Client: The target is the molybdopterin synthase sulfur carrier subunit from the FCB group: MTVSVKLFATLRKYLPDDAINKTASIILDDPATTDDIVESMGIPDGHVHLILINGKHAESGSKIHDGEVISIFPPVAGGRN

The starting antibody Fv, with heavy (HC) and light (LC) chains each numbered sequentially, is: VH: QVQLQESGPGLVKPSETLSLTCTVSGFSVTGNEFHWVRQAPGKGLEWLGVIEGGYYPIYNTPFTSRLTISVDTSKNQFSLKLSSVTAADTAVYYCAREDDDSLDHWGQGTLVTVSS VL: EIVLTQSPDFQSVTPKEKVTITCRASQSVGTKLHWYQQKPDQSPKLLIKHASTLHSGIPSRFSGSGSGTDFTLTINSLEAEDAATYYCQQSLSDLETFGQGTKLEIK

The predicted pose of the binder on its target:
Amino acid sequence: MTVSVKLFATLRKYLPDDAINKTASIILDDPATTDDIVESMGIPDGHVHLILINGKHAESGSKIHDGEVISIFPPVAGGRN
Amino acid sequence: QVQLQESGPGLVKPSETLSLTCTVSGFSVTGNEFHWVRQAPGKGLEWLGVIEGGYYPIYNTPFTSRLTISVDTSKNQFSLKLSSVTAADTAVYYCAREDDDSLDHWGQGTLVTVSS
Amino acid sequence: EIVLTQSPDFQSVTPKEKVTITCRASQSVGTKLHWYQQKPDQSPKLLIKHASTLHSGIPSRFSGSGSGTDFTLTINSLEAEDAATYYCQQSLSDLETFGQGTKLEIK
């Protein structure tokens, strides 16, 4: 399956070099979950706070399907220095 | 067609909170990144902050204690609150949409004057 | 903080001339450098994104070049309506910054 994954804020450093508009195409074996995305992209534990599947809130480990759009957000922080 | 429009009071008293709203039309406020940028009279552009995906705010370092950017998804709006204002906060305030790392749509700007 | 320094601050120019404006970053920004035009009493307008990509609807007399720390905006045959202030902006850092601006006036 192929999914579109958008990474926000400090998570953007985990995007591949060919990402466009903060979005990467990720190829995964069926079946797959949001945990497989996080692992595939090398995002450390504790760096994920919120996951959306097609704009709707999803819990960690939620099942994903071909062609879905996944948004991943880190914990909210104050300004960065 | 994406359009952005700033609104709010043009005059704010010192020590009070400056509050502005940007109404987004033609695009979802949660779909991209939306920025606040200001320009003091006769000066350059100053980046204030961004709200990413309608959820995650990032503030420029001098403003981290005074600035709040938030979203109202039901009205398709995002807002700026800047507390404890002084005359140095007098500026034209712009909202802008980021697409592919650049600010491709800008509001018309609204002048906010901080004066007794 | 990534500081962007533009040069010159001000330039008086003659129509039909080639005009070059530079932007220097305090550390590498790759190609995440964008150019904006602001005419008096108007909002900024995106000219060039990612150092060299001309934004839709912008005249071909505008071009951009550079990567890393040194960037150039070029106007190949200046027109009277190009009198404006020009800003560079970097988007590599979460804390985005603008250059101080370059004002072009017609002689």
């Amino acid at each position: 399956m192929t999914v579109s994954v958008k990474l926000f804020a400090t998570l953007r450093k985990y995007l591949p070099d060919d990402a466009i508009n903060k979005t990467a195409s990720i190829i995964l074996d069926d079946p797959a979950t949001t945990d497989d995305i996080v692992e595939s992209m090398g995002i450390p534990d504790g760096h994920v706070h919120l996951i959306l599947i097609n704009g709707k809130h999803a819990e960690s480990g939620s099942k994903i399907h071909d062609g879905e759009v996944i948004s991943i957000f880190p914990p909210v922080a104050g300004g960065r220095n | 067609q994406v359009q952005l429009q700033e609104s709010g009071p043009g005059l704010v008293k010192p020590s009070e909170t400056l509050s502005l709203t940007c109404t987004v039309s033609g695009f979802s406020v949660t779909g991209n990144e939306f920025h606040w940028v200001r320009q003091a009279p006769g000066k350059g552009l100053e980046w204030l902050g961004v709200i990413e995906g309608g959820y995650y705010p990032i503030y420029n370092t001098p403003f981290t204690s005074r600035l709040t950017i938030s979203v109202d998804t039901s009205k398709n709006q995002f807002s700026l609150k800047l507390s404890s204002v002084t005359a140095a906060d007098t500026a034209v305030y712009y909202c802008a949409r980021e697409d592919d790392d650049s600010l491709d749509h800008w509001g018309q700007g609204t002048l906010v004057t901080v004066s007794s | 903080e990534i500081v962007l320094t533009q040069s010159p601050d001000f330039q008086s120019v003659t129509p039909k001339e080639k005009v070059t404006i530079t932007c220097r970053a305090s550390q590498s920004v790759g190609t995440k450098l964008h150019w904006y035009q602001q005419k008096p009493d108007q909002s900024p307008k995106l000219l060039i994104k990612h150092a060299s990509t001309l934004h839709s609807g912008i005249p071909s007399r505008f071009s951009g070049s550079g990567s890393g720390t040194d960037f150039t905006l070029t106007i190949n045959s200046l027109e009277a309506e190009d009198a404006a202030t020009y800003y560079c902006q970097q988007s590599l850092s979460d804390l985005e910054t603008f250059g101080q601006g370059t004002k072009l006036e017609i002689k």

Consultant: Every structure and binding outcome here is predicted rather than measured.

Client: In CDR-H2, HC Tyr55 hydrogen-bonds to target His49 and rests against it, Leu50, Phe73 and Val76. Would HC Y55I help or hurt?

Consultant: Neither, really, by prediction. Isoleucine keeps only Leu50 and Phe73, and the salt bridges from HC Glu52 and LC Asp94 to target Arg12 disappear. The starting design remains our template, the best so far.

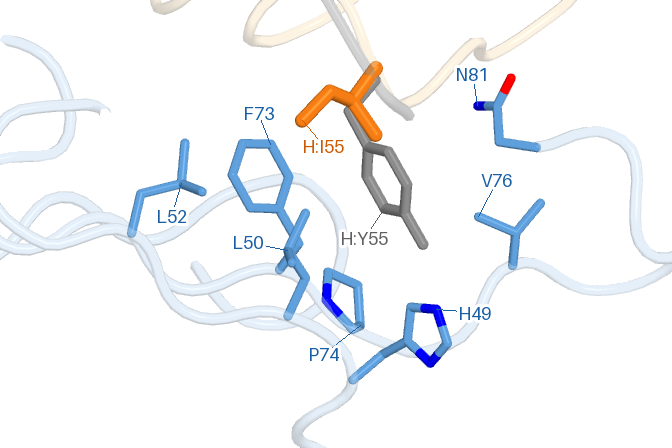
HC Y55I near target His49, Leu50 and Phe73, with the old side chain gray, the new orange and target residues blue. In every panel, a dashed line is a polar contact in that particular model; a bond that most other predictions lack is treated as absent in the text.

Client: HC Asn32 in CDR-H1 grazes target Lys6. Does the antibody bind better with HC N32Q?

Consultant: No, predicted binding is about the same. The longer glutamine also reaches target Asn21, but both contacts are faint.

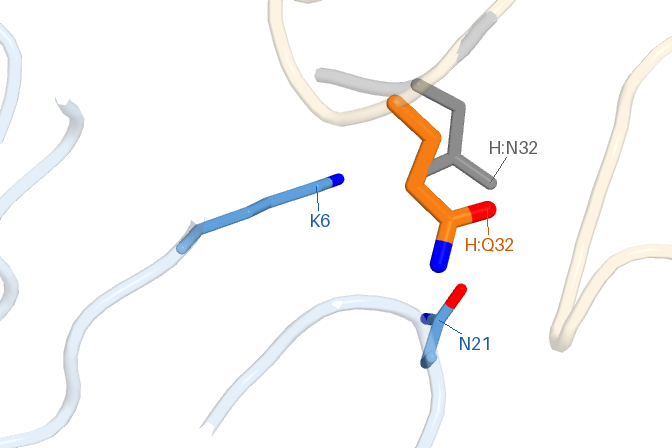
HC N32Q beside target Lys6 and Asn21.

Client: LC Leu95 in CDR-L3 has no stable target contact. Is LC L95M a gain-of-binding mutation?

Consultant: No, it is modelled as neutral. Methionine finds no partner either, and HC Tyr56 loses its hydrogen bond to the target's Pro75 backbone.

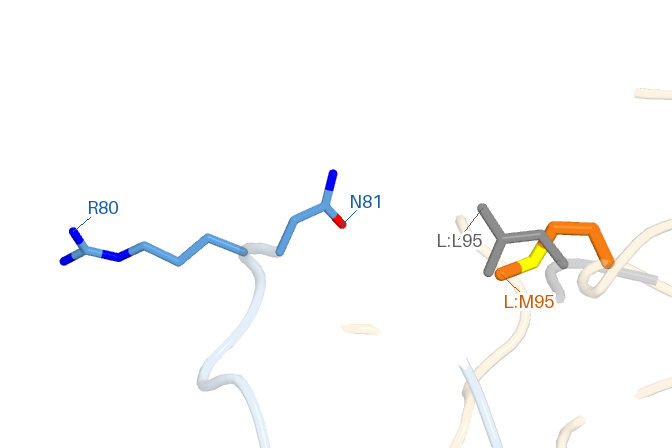
LC L95M with target Arg80 and Asn81.

Client: HC Tyr59 in CDR-H2 brushes target Gly79 and Arg80. Summarise the consequence of HC Y59P.

Consultant: Unaltered predicted binding. Proline gives up those contacts and the pose shifts. The HC Gly31 backbone gains a hydrogen bond to target Lys6 while HC Tyr55 leaves target His49, perhaps an even trade.

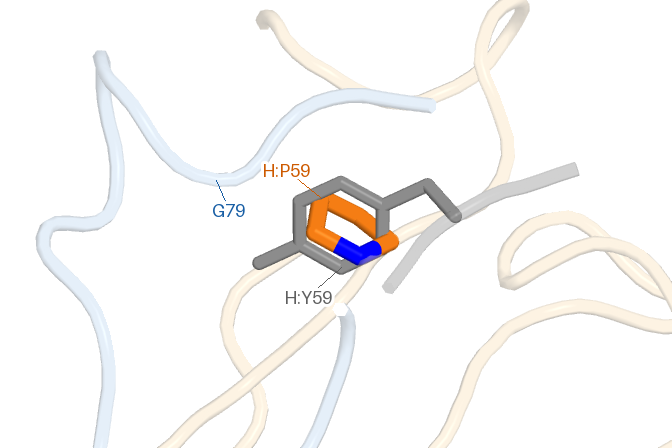
HC Y59P with target Gly79.

Client: HC Glu33 in CDR-H1 forms a salt bridge with target Lys6. What is the predicted effect of HC E33D?

Consultant: None. The pose shifts and the shorter acid pairs with target Lys22 instead, possibly compensating. HC Tyr56 again loses its bond to target Pro75.

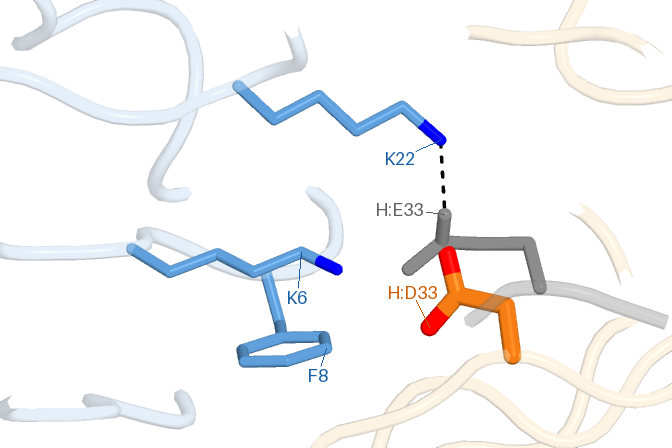
HC E33D among target Lys6, Phe8 and Lys22.

Client: Back at LC Leu95, which lacks a steady partner, would LC L95T help or hurt?

Consultant: Neither, in the model. The small, polar threonine also stays unengaged. Elsewhere, HC Asp100 gains a hydrogen bond to the target's Asn21 backbone, and HC Tyr55 lets go of target His49.

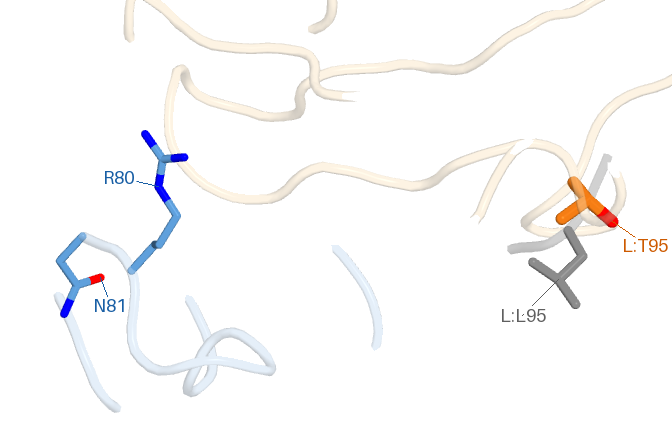
LC L95T with target Arg80 and Asn81.

Client: Is binding better with HC Y55L, replacing the tyrosine that meets target His49, Leu50, Phe73 and Val76?

Consultant: No, it computes about the same. Leucine retains only Phe73, suggesting that the tyrosine's hydroxyl and broad ring are dispensable.

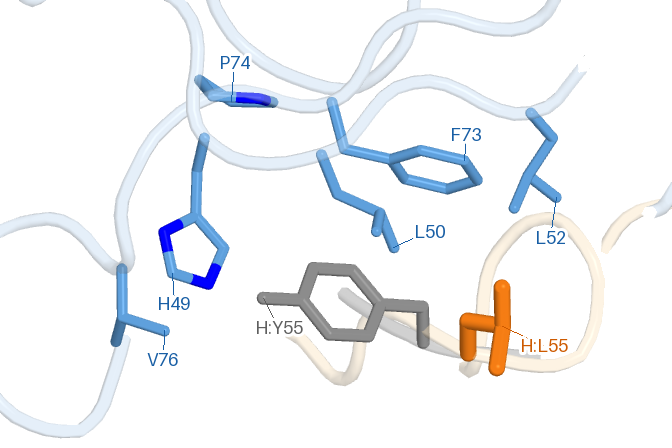
HC Y55L near target His49, Leu50, Phe73 and Val76.

Client: LC Ser93 in CDR-L3 makes no lasting target contact. Should LC S93D count as a gain?

Consultant: No, the expected effect on binding is neutral, probably because the added charge finds no partner. The template is still the starting design.

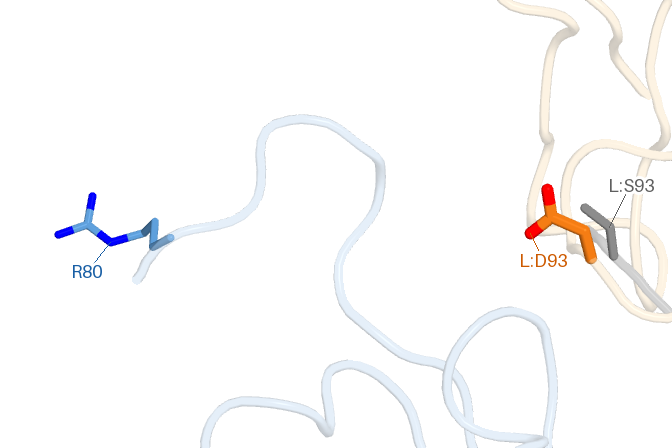
LC S93D with target Arg80.

Client: HC Asp99 in CDR-H3 hydrogen-bonds to target Asn21. How would you summarise HC D99Y?

Consultant: Enhanced binding is predicted, and this becomes the template. Tyrosine lies against Asn21, where a broad ring may be worth more than the hydrogen bond. New packing also joins HC Glu33 to target Phe8, HC Asp100 to target Ile20, and HC Tyr55 to target Leu52, although that tyrosine leaves target His49.

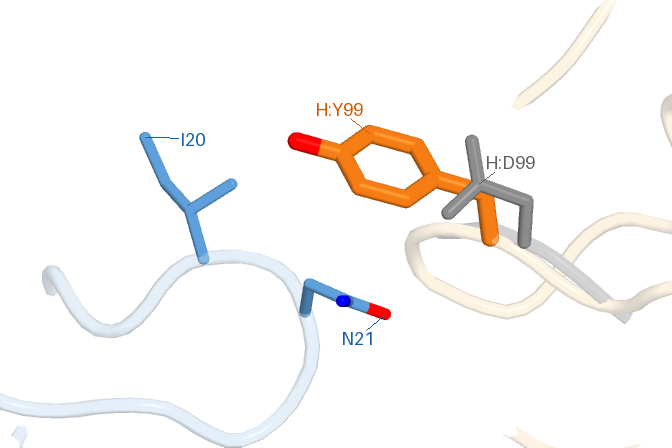
HC D99Y beside target Ile20 and Asn21.

Client: HC Tyr55 now sits against target Leu50, Leu52 and Phe73. What is predicted for HC Y55I on this template?

Consultant: Improvement, so it is carried forward. Isoleucine keeps Leu50 and Phe73, while HC Glu33 comes away from target Phe8. A compact hydrophobic side chain plausibly suits this greasy patch, but the contacts don't explain the gain. The same mutation is neutral in the first round, so its value appears to depend on HC Tyr99.

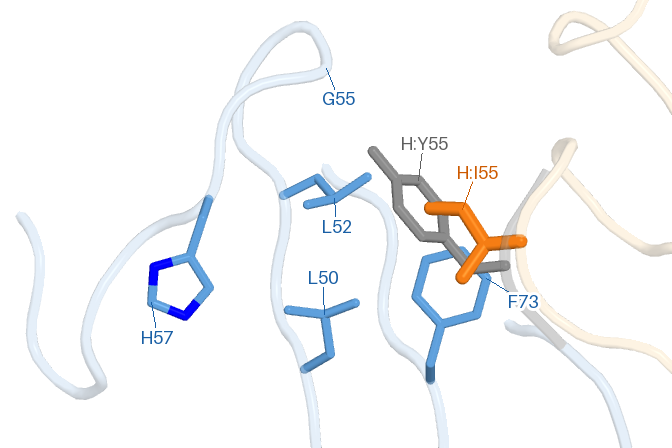
HC Y55I near target Leu50, Leu52 and Phe73.

Client: LC Glu96 in CDR-L3 has no consistent contact with the target. Would LC E96Y help or hurt?

Consultant: Help, according to the prediction, and it joins the template. Tyrosine only skims target Arg12 and Lys22, and a salt bridge between HC Glu33 and target Lys22 is lost. Removing an unpaired charge beside the interface might contribute, but such light contacts leave the reason uncertain.

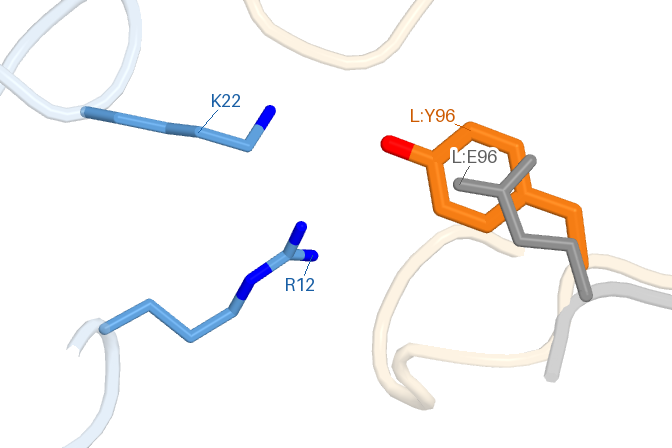
LC E96Y with target Arg12 and Lys22.

Client: HC Asp100 in CDR-H3 nestles against target Ile20 and Asn21. Its backbone hydrogen-bonds to Asn21, and it also bonds to that residue's backbone. Does the antibody bind better with HC D100Y?

Consultant: No, predicted binding is worse, so the template stays. Tyrosine still touches Asn21 but loses Ile20 and the hydrogen bonds, and HC Tyr99 slips off Asn21. The ring is probably too bulky here. New hydrogen bonds do not make up for it: HC Asp101 and LC Lys32 reach the target backbone at Asn21 and Ala19 respectively, and LC Tyr96 reaches target Lys22.

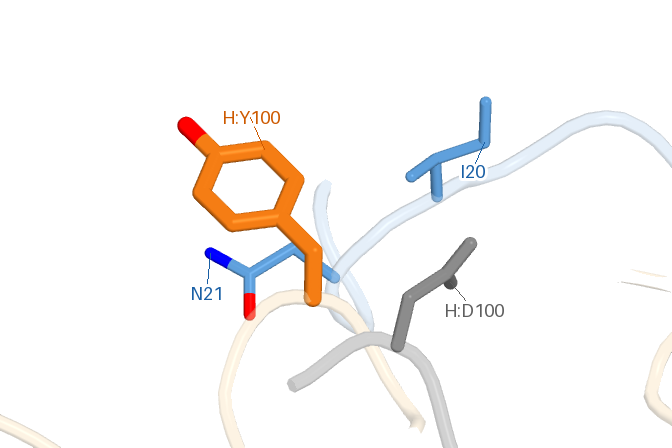
HC D100Y beside target Ile20 and Asn21.

Client: Is HC D100E, replacing that same aspartate against target Ile20 and Asn21, a gain-of-binding mutation?

Consultant: No, it loses a great deal of predicted binding and is set aside. Glutamate holds only Ile20, and the surrounding contacts rearrange as in the previous round. The charge is unchanged, so the extra methylene probably spoils the close fit to Asn21.

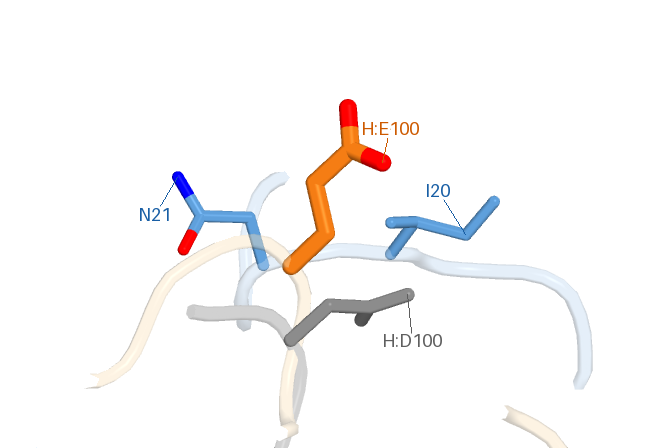
HC D100E beside target Ile20 and Asn21.

Client: HC Tyr56 in CDR-H2 covers target Ala9, Phe73, Pro74 and Val76 and hydrogen-bonds to the Pro75 backbone. Summarise the effect of HC Y56M.

Consultant: Unaltered binding, as modelled. Methionine loses Ala9 and the hydrogen bond but preserves the rest, suggesting that hydrophobic coverage is what counts. The template keeps tyrosine.

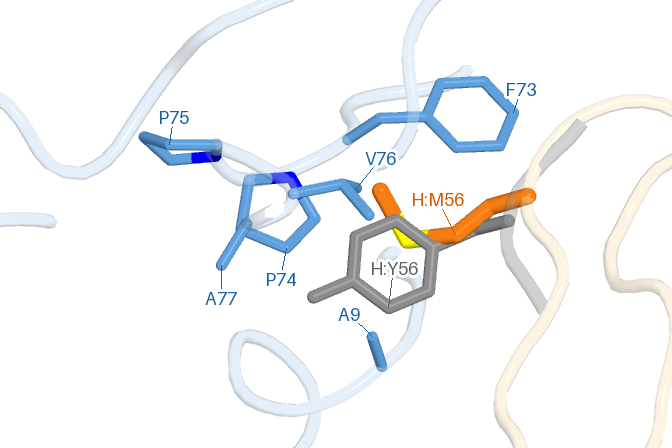
HC Y56M among target Ala9, Phe73, Pro74, Pro75 and Val76.

Client: HC Tyr99 leans on target Asn21. Give me a verdict on the predicted effect of HC Y99M.

Consultant: Decline, so tyrosine stays. Methionine also contacts Asn21, and the HC Gly31 backbone gains a hydrogen bond to target Lys6, so the contacts alone don't explain it. Since tyrosine outranks both aspartate and methionine, its flat ring may fit the asparagine better.

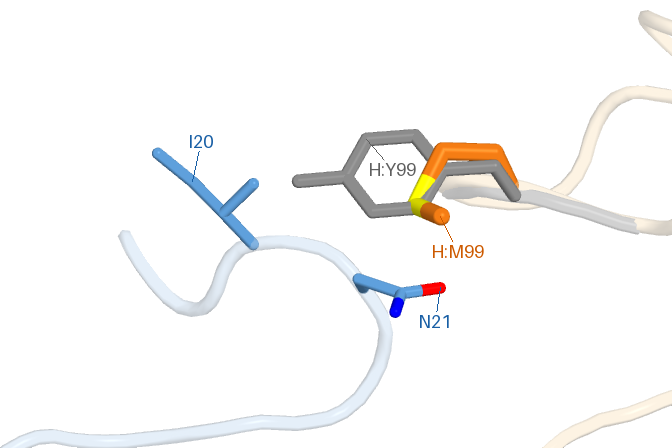
HC Y99M beside target Ile20 and Asn21.

Client: With HC Asp100 touching target Ile20 and hydrogen-bonded to Asn21, would HC D100N help or hurt?

Consultant: Neither, by prediction, and aspartate remains. Asparagine preserves both the packing and the hydrogen bonds. Set beside glutamate and tyrosine, this suggests that size and hydrogen-bonding geometry matter more here than charge.

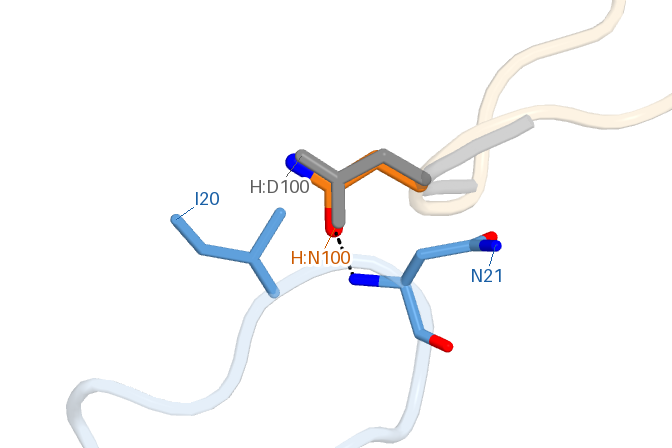
HC D100N beside target Ile20 and Asn21.

Client: LC Asp94 in CDR-L3 now makes only glancing contact with target Ala9, Thr10 and Arg12. Is binding better with LC D94V?

Consultant: Yes, predicted binding is better, and the mutation is kept. Valine settles against those same residues, and the LC Ser91 backbone gains a hydrogen bond to target Arg12. A branched, nonpolar side chain probably fits this surface better than an acid that no longer forms its starting salt bridge.

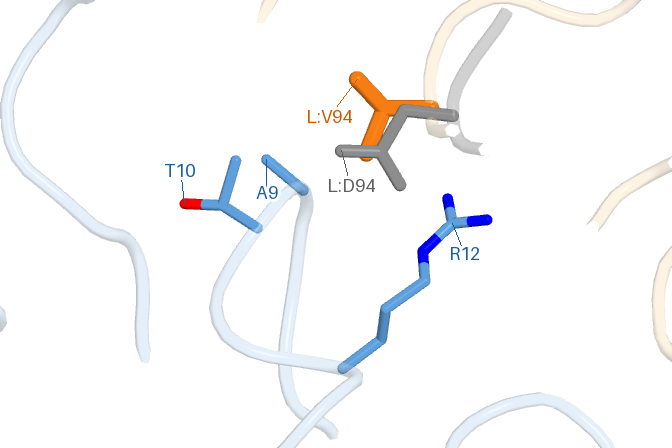
LC D94V with target Ala9, Thr10 and Arg12.

Client: Which design is best overall?

Consultant: The one combining HC Y55I, HC D99Y, LC D94V and LC E96Y. Its predicted binding ranks far above the start's, and its interface is modelled with confidence: VH: QVQLQESGPGLVKPSETLSLTCTVSGFSVTGNEFHWVRQAPGKGLEWLGVIEGGIYPIYNTPFTSRLTISVDTSKNQFSLKLSSVTAADTAVYYCAREYDDSLDHWGQGTLVTVSS VL: EIVLTQSPDFQSVTPKEKVTITCRASQSVGTKLHWYQQKPDQSPKLLIKHASTLHSGIPSRFSGSGSGTDFTLTINSLEAEDAATYYCQQSLSVLYTFGQGTKLEIK

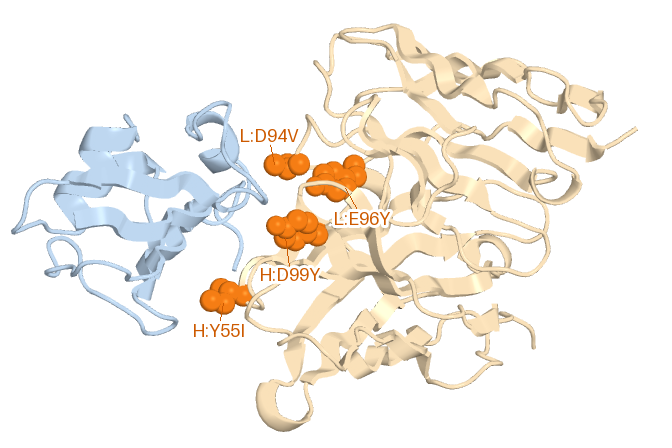
The final complex, with the target pale blue, the binder pale orange and side chains differing from the start as orange spheres.

Client: So what does this target want from a binder?

Consultant: The predictions favor hydrophobic cover from CDR-H2: isoleucine at HC 55 against target Leu50 and Phe73, given HC Tyr99, and tyrosine or methionine at HC 56 over target Phe73, Pro74 and Val76. Around target Ile20 and Asn21, they favor tyrosine at HC 99 beside a short aspartate or asparagine at HC 100. Near target Arg12, valine at LC 94 and tyrosine at LC 96 outrank the original acids.

HC Glu33 pairs with target Lys6, and HC Glu98 and Asp101 with target Lys22, while HC Glu52 and Ile58 meet the target's Phe8 and Ala9 patch, though these rounds don't establish that they are required. The mutations to avoid are methionine at HC 99 and larger side chains at HC 100, especially glutamate.